Engineer: The target is a dinitrogenase iron-molybdenum cofactor biosynthesis domain-containing protein from Paenibacillus.

Target sequence: MAYKLAVGSSDGEVVDQHFGRSERFYIYEVEDTGTWSLLEVRDNVTNREEGEHHGGELARTIDLLQDCSRVLVMQIGQGAQQSLKSLGITVYSSRGTVEDALGKLIAFESKRRNRSFLDRSQAE

Starting nanobody, numbered sequentially: DVQLVESGGGLVQPGGSLRLSCAASESFLSGEPMAWYRQGPGEQRELVAVIAPRGGTKYADSVKGRFTISRDNAKNMVYLLMSNLRPEDTAVYYCNRSTNSPWGQGTQVTVSS

A model of the two together, with the target as the first chain:
């Protein structure tokens, strides 16, 4: 099953956005095989406009990413992380290049799925 | 209030080349990544290429090695050089910074013998 992963990045090359102040997300589709492709770029208009205000920015950012099951950002506050978790969105934090962070995340996800399958097979 | 004008499309034979252009206002390209998308007949719009403000590029697997995205920040232009065109590249091509920004009218590319 393919899934969508949102990466917080200003330029698409490094993971450099704090979730609460993210101006842009790169949306990737990740296949069961572990291959990935960039699907689109989404602007977080609320955080990009001058004079944007307080309250509501977290909810608008979450609405922007509602079709994503994973989020990858440089940093995220505990409140935002809990909100995403309660909606079934897995959060990853990383620093460095997007390609390195994606590779590590996808390998981690693939290893977790294989371990869960093997564990259940053995328990039978 | 930002305008994007795509141009350079046309009818070309398989194996041919085209160069698409995207003209945008200064404020639209102010340090923004830019991308080309395409939508073929009966298909969903798909990403083709992205170029970062500092020039880094990413490509869809289907066009890698055949298409080159570039930008000229002094002229507020983004380009897509398409080489070795195939019938499956037939689509309306759009440029944009993000999918939740307004779209231009696009430019039609048709690859047919």
């Amino acid at each position: 099953m393919a899934y969508k992963l949102a990466v917080g990045s200003s330029d698409g090359e490094v993971v450099d956005q704090h979730f609460g102040r993210s101006e842009r997300f790169y949306i990737y589709e990740v296949e069961d095989t572990g291959t990935w492709s960039l699907l689109e770029v989404r602007d977080n208009v609320t955080n990009r406009e001058e004079g944007e205000h307080h309250g509501g920015e977290l909810a608008r950012t979450i609405d922007l990413l509602q079709d994503c099951s994973r989020v990858l950002v440089m940093q995220i506050g505990q409140g935002a992380q809990q909100s995403l978790k309660s909606l079934g969105i897995t959060v990853y934090s990383s620093r460095g290049t997007v390609e390195d962070a994606l590779g590590k995340l996808i390998a981690f996800e693939s290893k977790r799925r294989n371990r869960s399958f093997l564990d259940r097979s053995q328990a039978e | 209030d930002v305008q994007l004008v795509e141009s350079g499309g046309g009818l070309v034979q398989p194996g041919g080349s085209l160069r698409l252009s995207c003209a945008a206002s200064e404020s639209f390209l102010s340090g923004e990544p830019m991308a080309w998308y395409r939508q073929g007949p009966g298909e969903q719009r798909e990403l083709v290429a992205v170029i970062a403000p500092r020039g880094g590029t990413k490509y869809a697997d289907s066009v890698k090695g055949r298409f080159t995205i570039s930008r000229d920040n002094a002229k507020n232009m983004v380009y897509l050089l398409m080489s070795n065109l195939r019938p499956e590249d037939t689509a309306v091509y759009y440029c944009n910074r993000s999918t939740n920004s307004p779209w231009g009218q696009g430019t039609q590319v048709t690859v047919s013998s």

Analyst: All structures and binding outcomes here are predicted, and none is measured.

Engineer: Is A52L, in the nanobody's CDR2, neutral for binding?

Analyst: No, it's predicted to be highly beneficial. Alanine only grazes target D11 and E13, whereas leucine rests against G12, E13 and Y26. The larger nonpolar side chain probably fills spare room, outweighing a lost hydrogen bond from binder Y37 to the target's V41 backbone. This variant becomes the parent sequence.

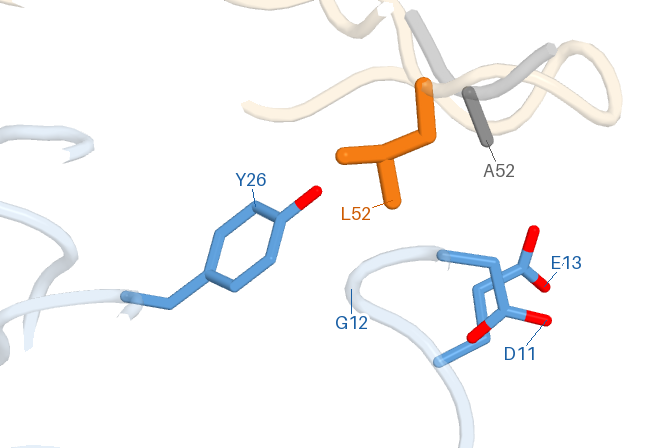
A52L near target D11, G12, E13 and Y26, with the old side chain gray, the new one orange and target residues blue. These views use one predicted model apiece and draw its polar contacts as dashes; the text follows the consensus of the predictions, so the two can differ.

Engineer: How is binding affected by R97F, in CDR3?

Analyst: Very negatively, in the prediction. Arginine forms a salt bridge with target D43. Phenylalanine still touches that aspartate, but binder S98 loses its hydrogen bond to it. Putting a nonpolar ring against a carboxylate while removing two polar partners probably explains the cost.

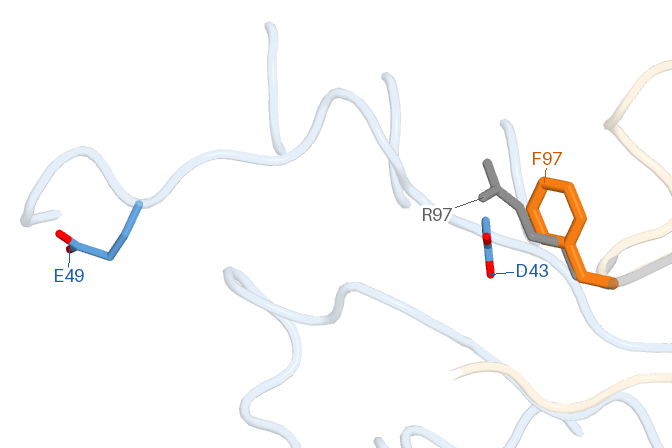
R97F with target D43 and E49.

Engineer: Rank S98G, next door, against the parent sequence: which binds more strongly?

Analyst: The parent, by a wide predicted margin. Serine fits against target R42 and D43 and hydrogen-bonds to D43, while glycine hardly reaches V41 and D43. Binder Y37 regains its bond to the target's V41 backbone, which apparently cannot compensate.

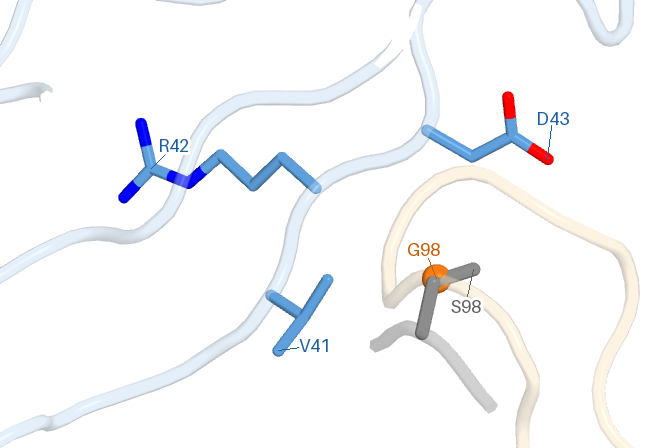
S98G with target V41, R42 and D43.

Engineer: Is P53N, in CDR2, a neutral substitution?

Analyst: No, it's predicted to be very detrimental. Proline lies against target D11, and with asparagine the nanobody cannot be placed reliably. Proline's ring may help shape the loop, but there are no dependable new contacts to support that explanation.

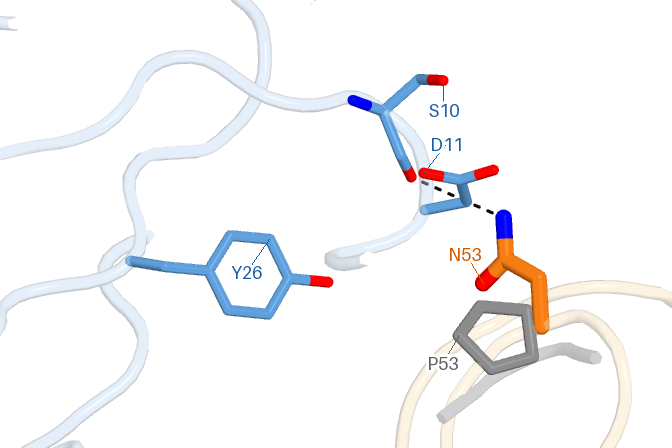
P53N with target S10, D11 and Y26.

Engineer: What does S98P do to binding?

Analyst: Predicted binding falls sharply. No reliable bound arrangement emerges. Proline lacks serine's hydroxyl and backbone NH, so it cannot donate a hydrogen bond to target D43, and its ring may also distort CDR3.

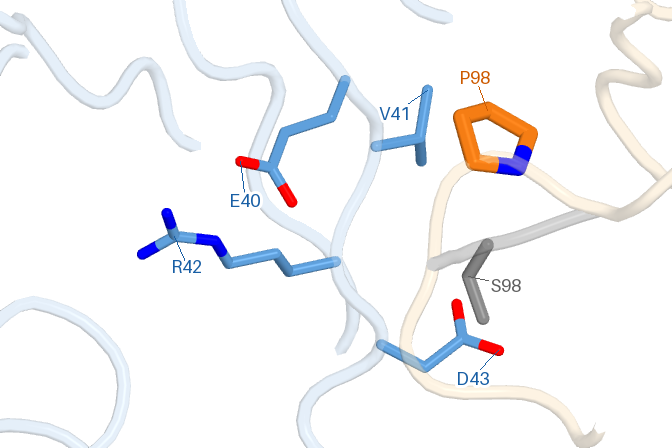
S98P laid onto the parent's pose, with target E40, V41, R42 and D43.

Engineer: Which binds more strongly, the CDR1 variant E32N or the parent sequence?

Analyst: The variant is predicted to be stronger. Glutamate's salt bridges with target R24 and R48 give way to an asparagine hydrogen bond with R24, and binder S101 gains a hydrogen bond to target D43. Exposed salt bridges often contribute little, and the neutral amide may let the loops settle better. E32N joins A52L in the parent sequence.

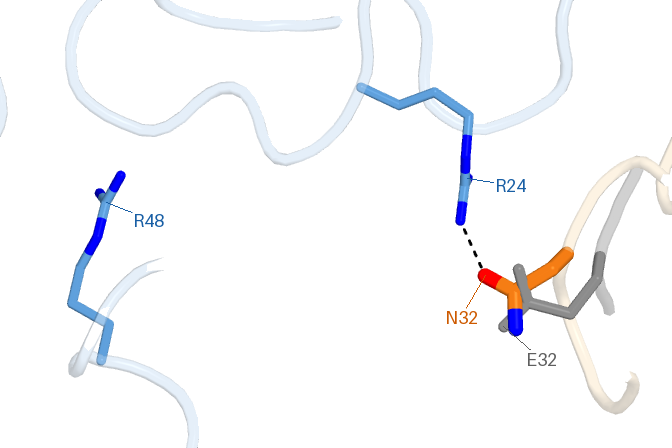
E32N with target R24 and R48.

Engineer: Is L52N neutral as far as binding goes?

Analyst: No, it's detrimental in the model. Leucine's packing against target G12, E13 and Y26 is replaced by contact with D11 and hydrogen bonds to the D11 backbone and E13. Binder P53 and R54 also come off target D11, and binder K58 off target L38. The new polar bonds seem worth less than the packing they displace.

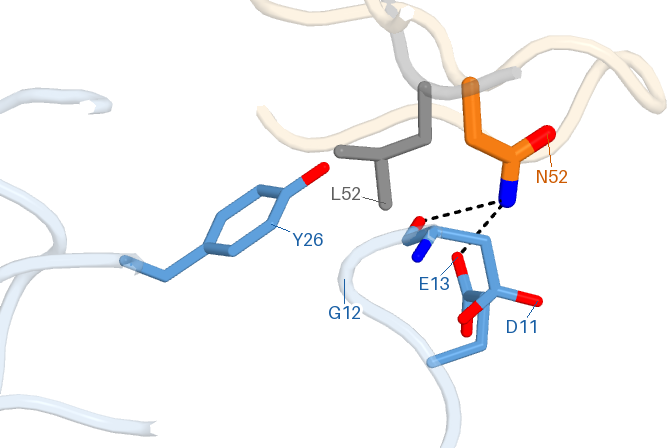
L52N with target D11, G12, E13 and Y26.

Engineer: How does binding respond to K58M, in CDR2?

Analyst: It isn't predicted to change much. Methionine keeps lysine's contact with target L38 but gives up the salt bridge to E99, suggesting that the charge is dispensable when a long side chain remains. The parent keeps lysine.

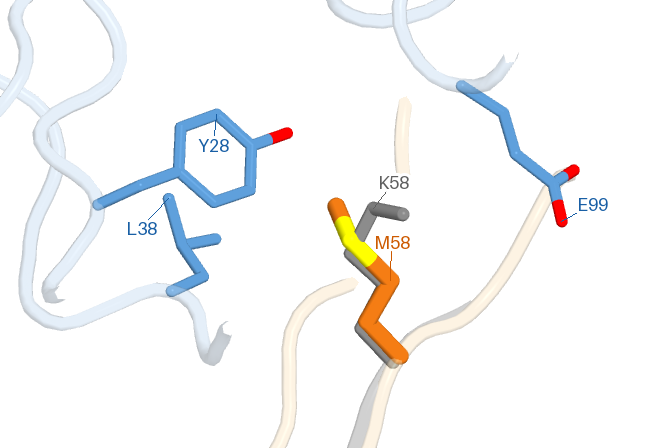
K58M with target Y28, L38 and E99.

Engineer: How does S101A, in CDR3, rank against the parent sequence?

Analyst: They look equivalent in predicted binding. Alanine loses serine's hydrogen bond to target D43 and only brushes that residue. The bond therefore seems minor, and is unlikely to explain the E32N gain alone. Serine stays.

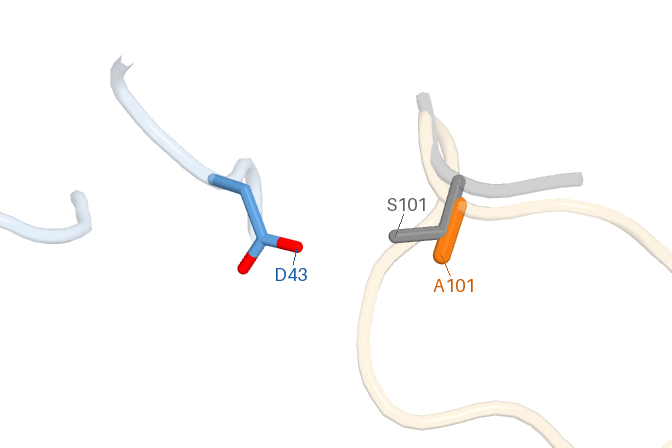
S101A with target D43.

Engineer: Is R54Y, in CDR2, a neutral change?

Analyst: No, it's expected to weaken binding. Arginine and tyrosine both lie against target D11, so the contacts don't explain the difference. A positive charge may simply suit the acidic loop carrying target D11 and E13, even without a direct salt bridge in this parent.

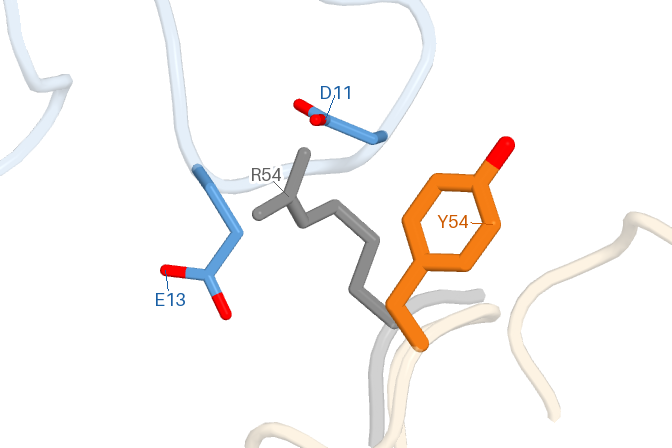
R54Y with target D11 and E13.

Engineer: How is binding affected by S98E?

Analyst: The prediction is far worse. Serine's fit against target R42 and D43 gives way to a complex too uncertain to interpret. Glutamate is longer and would bring negative charge close to D43, so crowding and repulsion are both plausible.

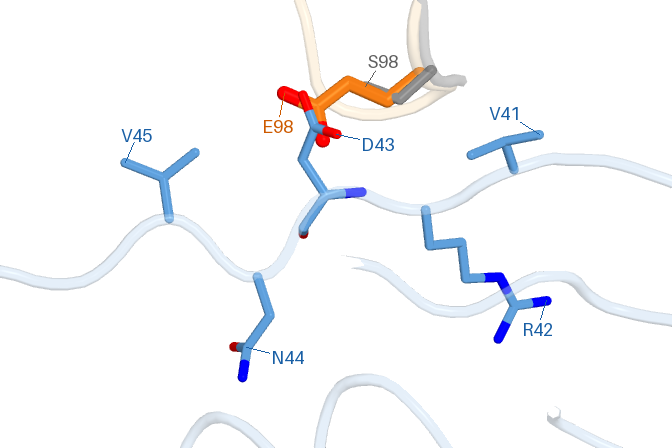
S98E laid onto the parent's pose, with target V41, R42, D43, N44 and V45.

Engineer: Between P33R, in CDR1, and the parent sequence, which is stronger?

Analyst: The parent is predicted to be much stronger. Proline nestles against target R24 and Y26, whereas the arginine variant finds no convincing placement. A long, positive side chain may fit poorly there and repel R24.

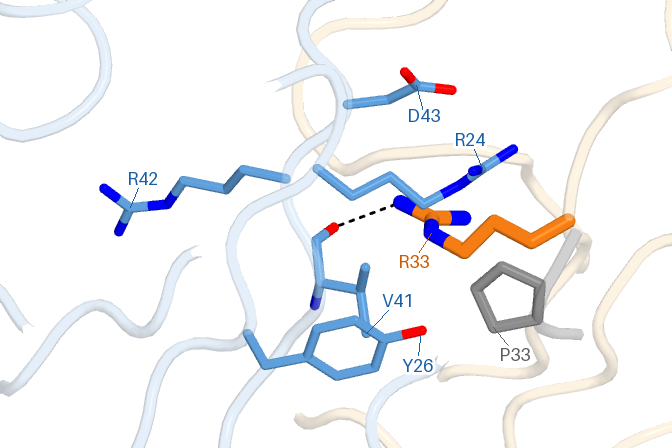
P33R with target R24, Y26, V41, R42 and D43.

Engineer: Does N100S, in CDR3, leave binding unchanged?

Analyst: No, the computed loss is large. Like asparagine, serine touches target D43 and hydrogen-bonds to its backbone. Elsewhere, binder R54 loses contact with target D11, and binder S101 its bond to target D43. Since S101A gives up that bond harmlessly, these contacts don't fully explain the drop.

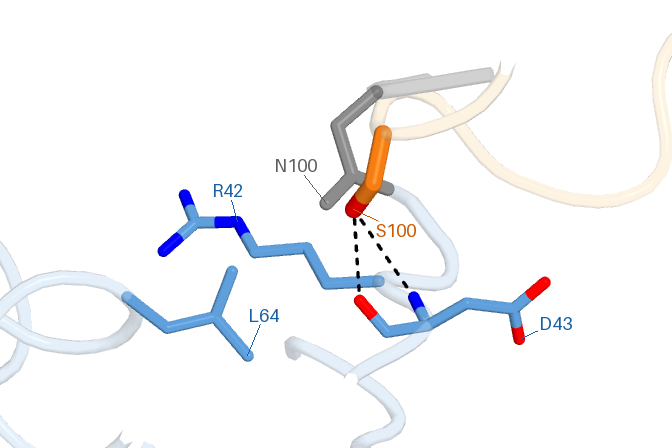
N100S with target R42, D43 and L64.

Engineer: What effect does L52P have?

Analyst: A strongly negative one on predicted binding. Proline touches target D11 in place of G12, E13 and Y26. As with L52N, binder P53 and R54 leave target D11, and binder K58 leaves target L38. A new hydrogen bond from the binder's G56 backbone to target E13 doesn't rescue it. Leucine seems to support its neighbours' contacts as well as its own.

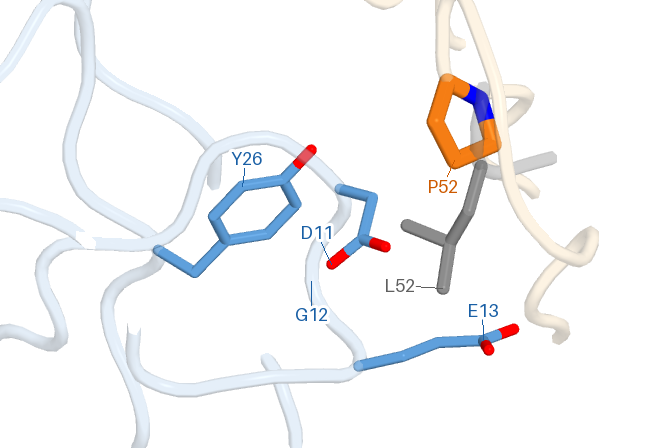
L52P with target D11, G12, E13 and Y26.

Engineer: Rank P53G against the parent sequence.

Analyst: The parent is far ahead in modelled binding. Proline's contact with target D11 disappears, and glycine makes no consistent replacement. Binder R97 also ends up near target R24, another positive charge. Lost packing and a looser loop could both contribute.

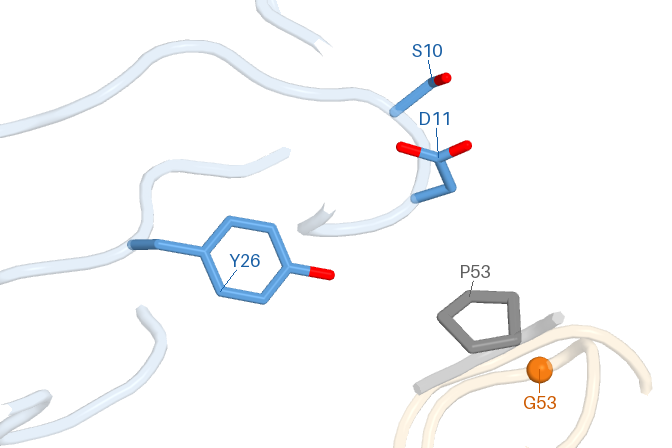
P53G with target S10, D11 and Y26.

Engineer: Is P53K neutral for binding?

Analyst: Yes, it's predicted to be about neutral. Lysine rests against target D11 as proline does, so the ring itself isn't essential. Binder R97 again approaches target R24, making that an unlikely sole cause of glycine's result. Keeping contact with D11 better fits all the variants here. The parent retains proline.

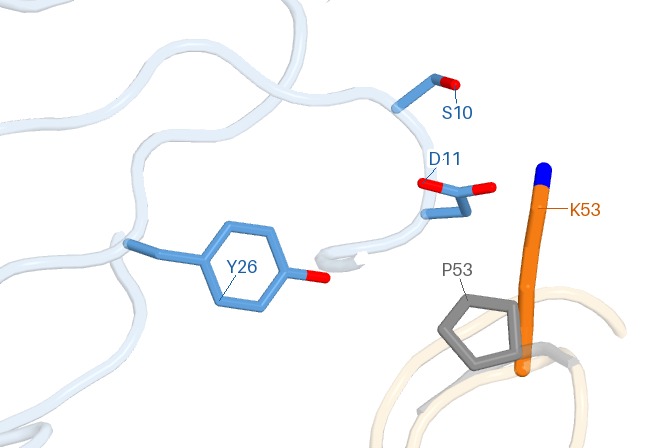
P53K with target S10, D11 and Y26.

Engineer: How does V50W, in CDR2, affect binding?

Analyst: It's predicted to weaken it greatly. Tryptophan touches target L38, as valine does, but binder L47, L52 and K58 lose their packing against target L39, Y26 and L38, respectively. The bulky ring probably props the surfaces apart.

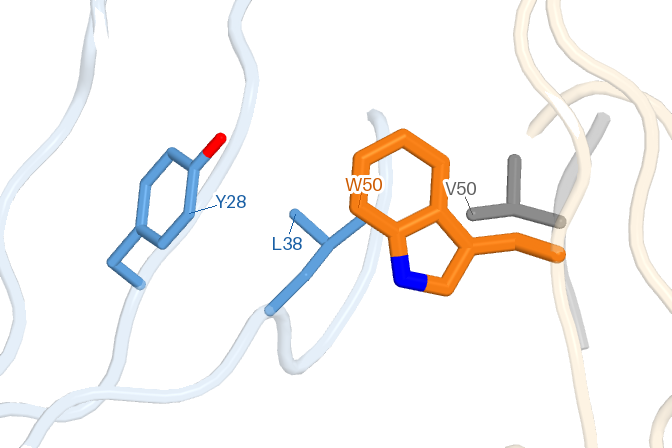
V50W with target Y28 and L38.

Engineer: Which binds more strongly, S98R or the parent sequence?

Analyst: The prediction heavily favors the parent. With arginine replacing the serine beside target R42 and D43, the binding geometry is unresolved, even though its charge might complement D43. Alongside glycine, proline and glutamate, this suggests the site needs both small size and a hydrogen-bonding side chain.

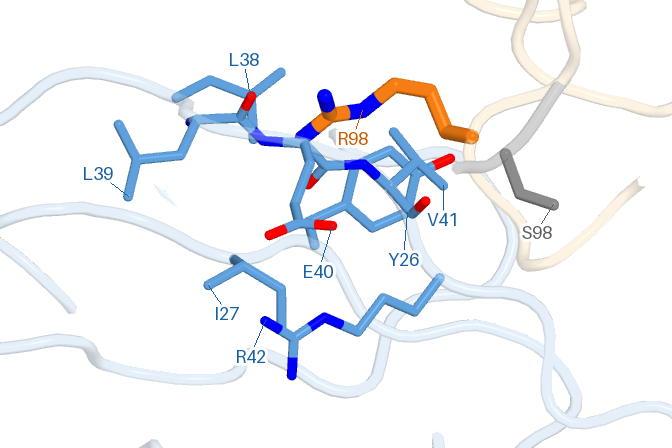
S98R laid onto the parent's pose, with target Y26, I27, L38, L39, E40, V41 and R42.

Engineer: Is R54I a neutral substitution?

Analyst: No, it's predicted to be detrimental. Isoleucine contacts target E13 instead of D11, and binder K58 loses its contact with target L38. As with tyrosine, removing a positive charge beside this acidic loop may be the cost.

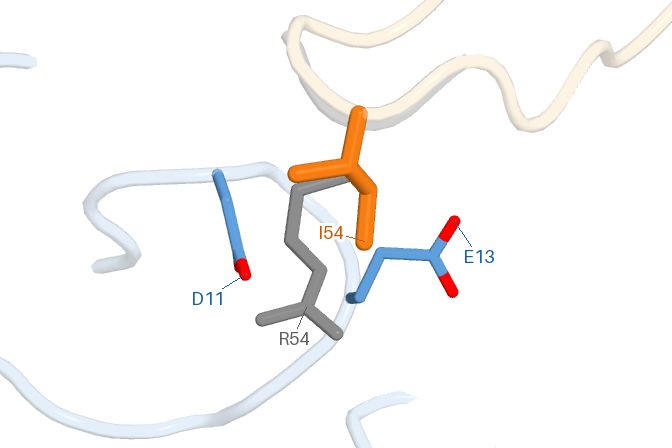
R54I with target D11 and E13.

Engineer: Which design comes out best overall?

Analyst: A52L/E32N, which is predicted to bind far better than the starting nanobody, with moderate confidence in its interface.

Final sequence: DVQLVESGGGLVQPGGSLRLSCAASESFLSGNPMAWYRQGPGEQRELVAVILPRGGTKYADSVKGRFTISRDNAKNMVYLLMSNLRPEDTAVYYCNRSTNSPWGQGTQVTVSS

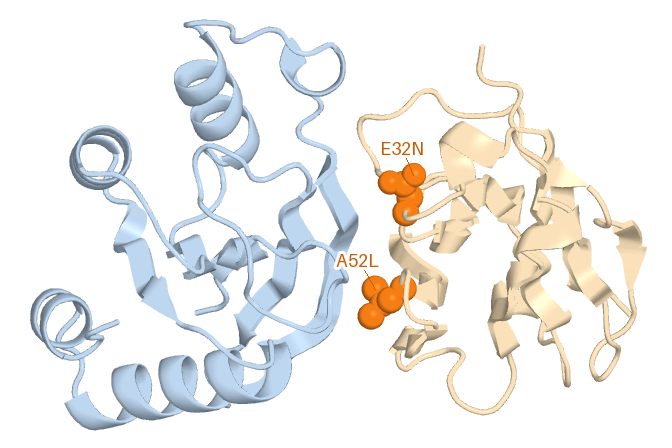
The final complex, with the target pale blue, the binder pale orange and the A52L/E32N side chains as orange spheres.

Engineer: What does this target want from a binder?

Analyst: The predictions favor a closely fitting, polar CDR3 along the target strand from E40 to D43. Binder R97 supplies a positive partner for target D43, while binder S98 supplies a small hydrogen-bonding side chain. Asparagine is preferred to serine at binder position 100, for unclear reasons. Binder T99 bonds to target E40 and the V41 backbone, though no variant tests it.

Elsewhere they favor nonpolar side chains of suitable size: binder L52 against target G12, E13 and Y26, compact binder V50 against target L38, and binder P33 against target R24 and Y26. Near target D11, they favor proline or lysine at binder position 53 and arginine at 54. Near target R24, neutral asparagine beats glutamate at binder position 32. The binder's K58 charge and S101 hydroxyl each look optional.

They argue against replacing S98 or stripping the charge from R97 or R54 in the binder, and against tryptophan at its position 50, arginine at 33, glycine or asparagine at 53, and trading leucine's packing at 52 for extra hydrogen bonds.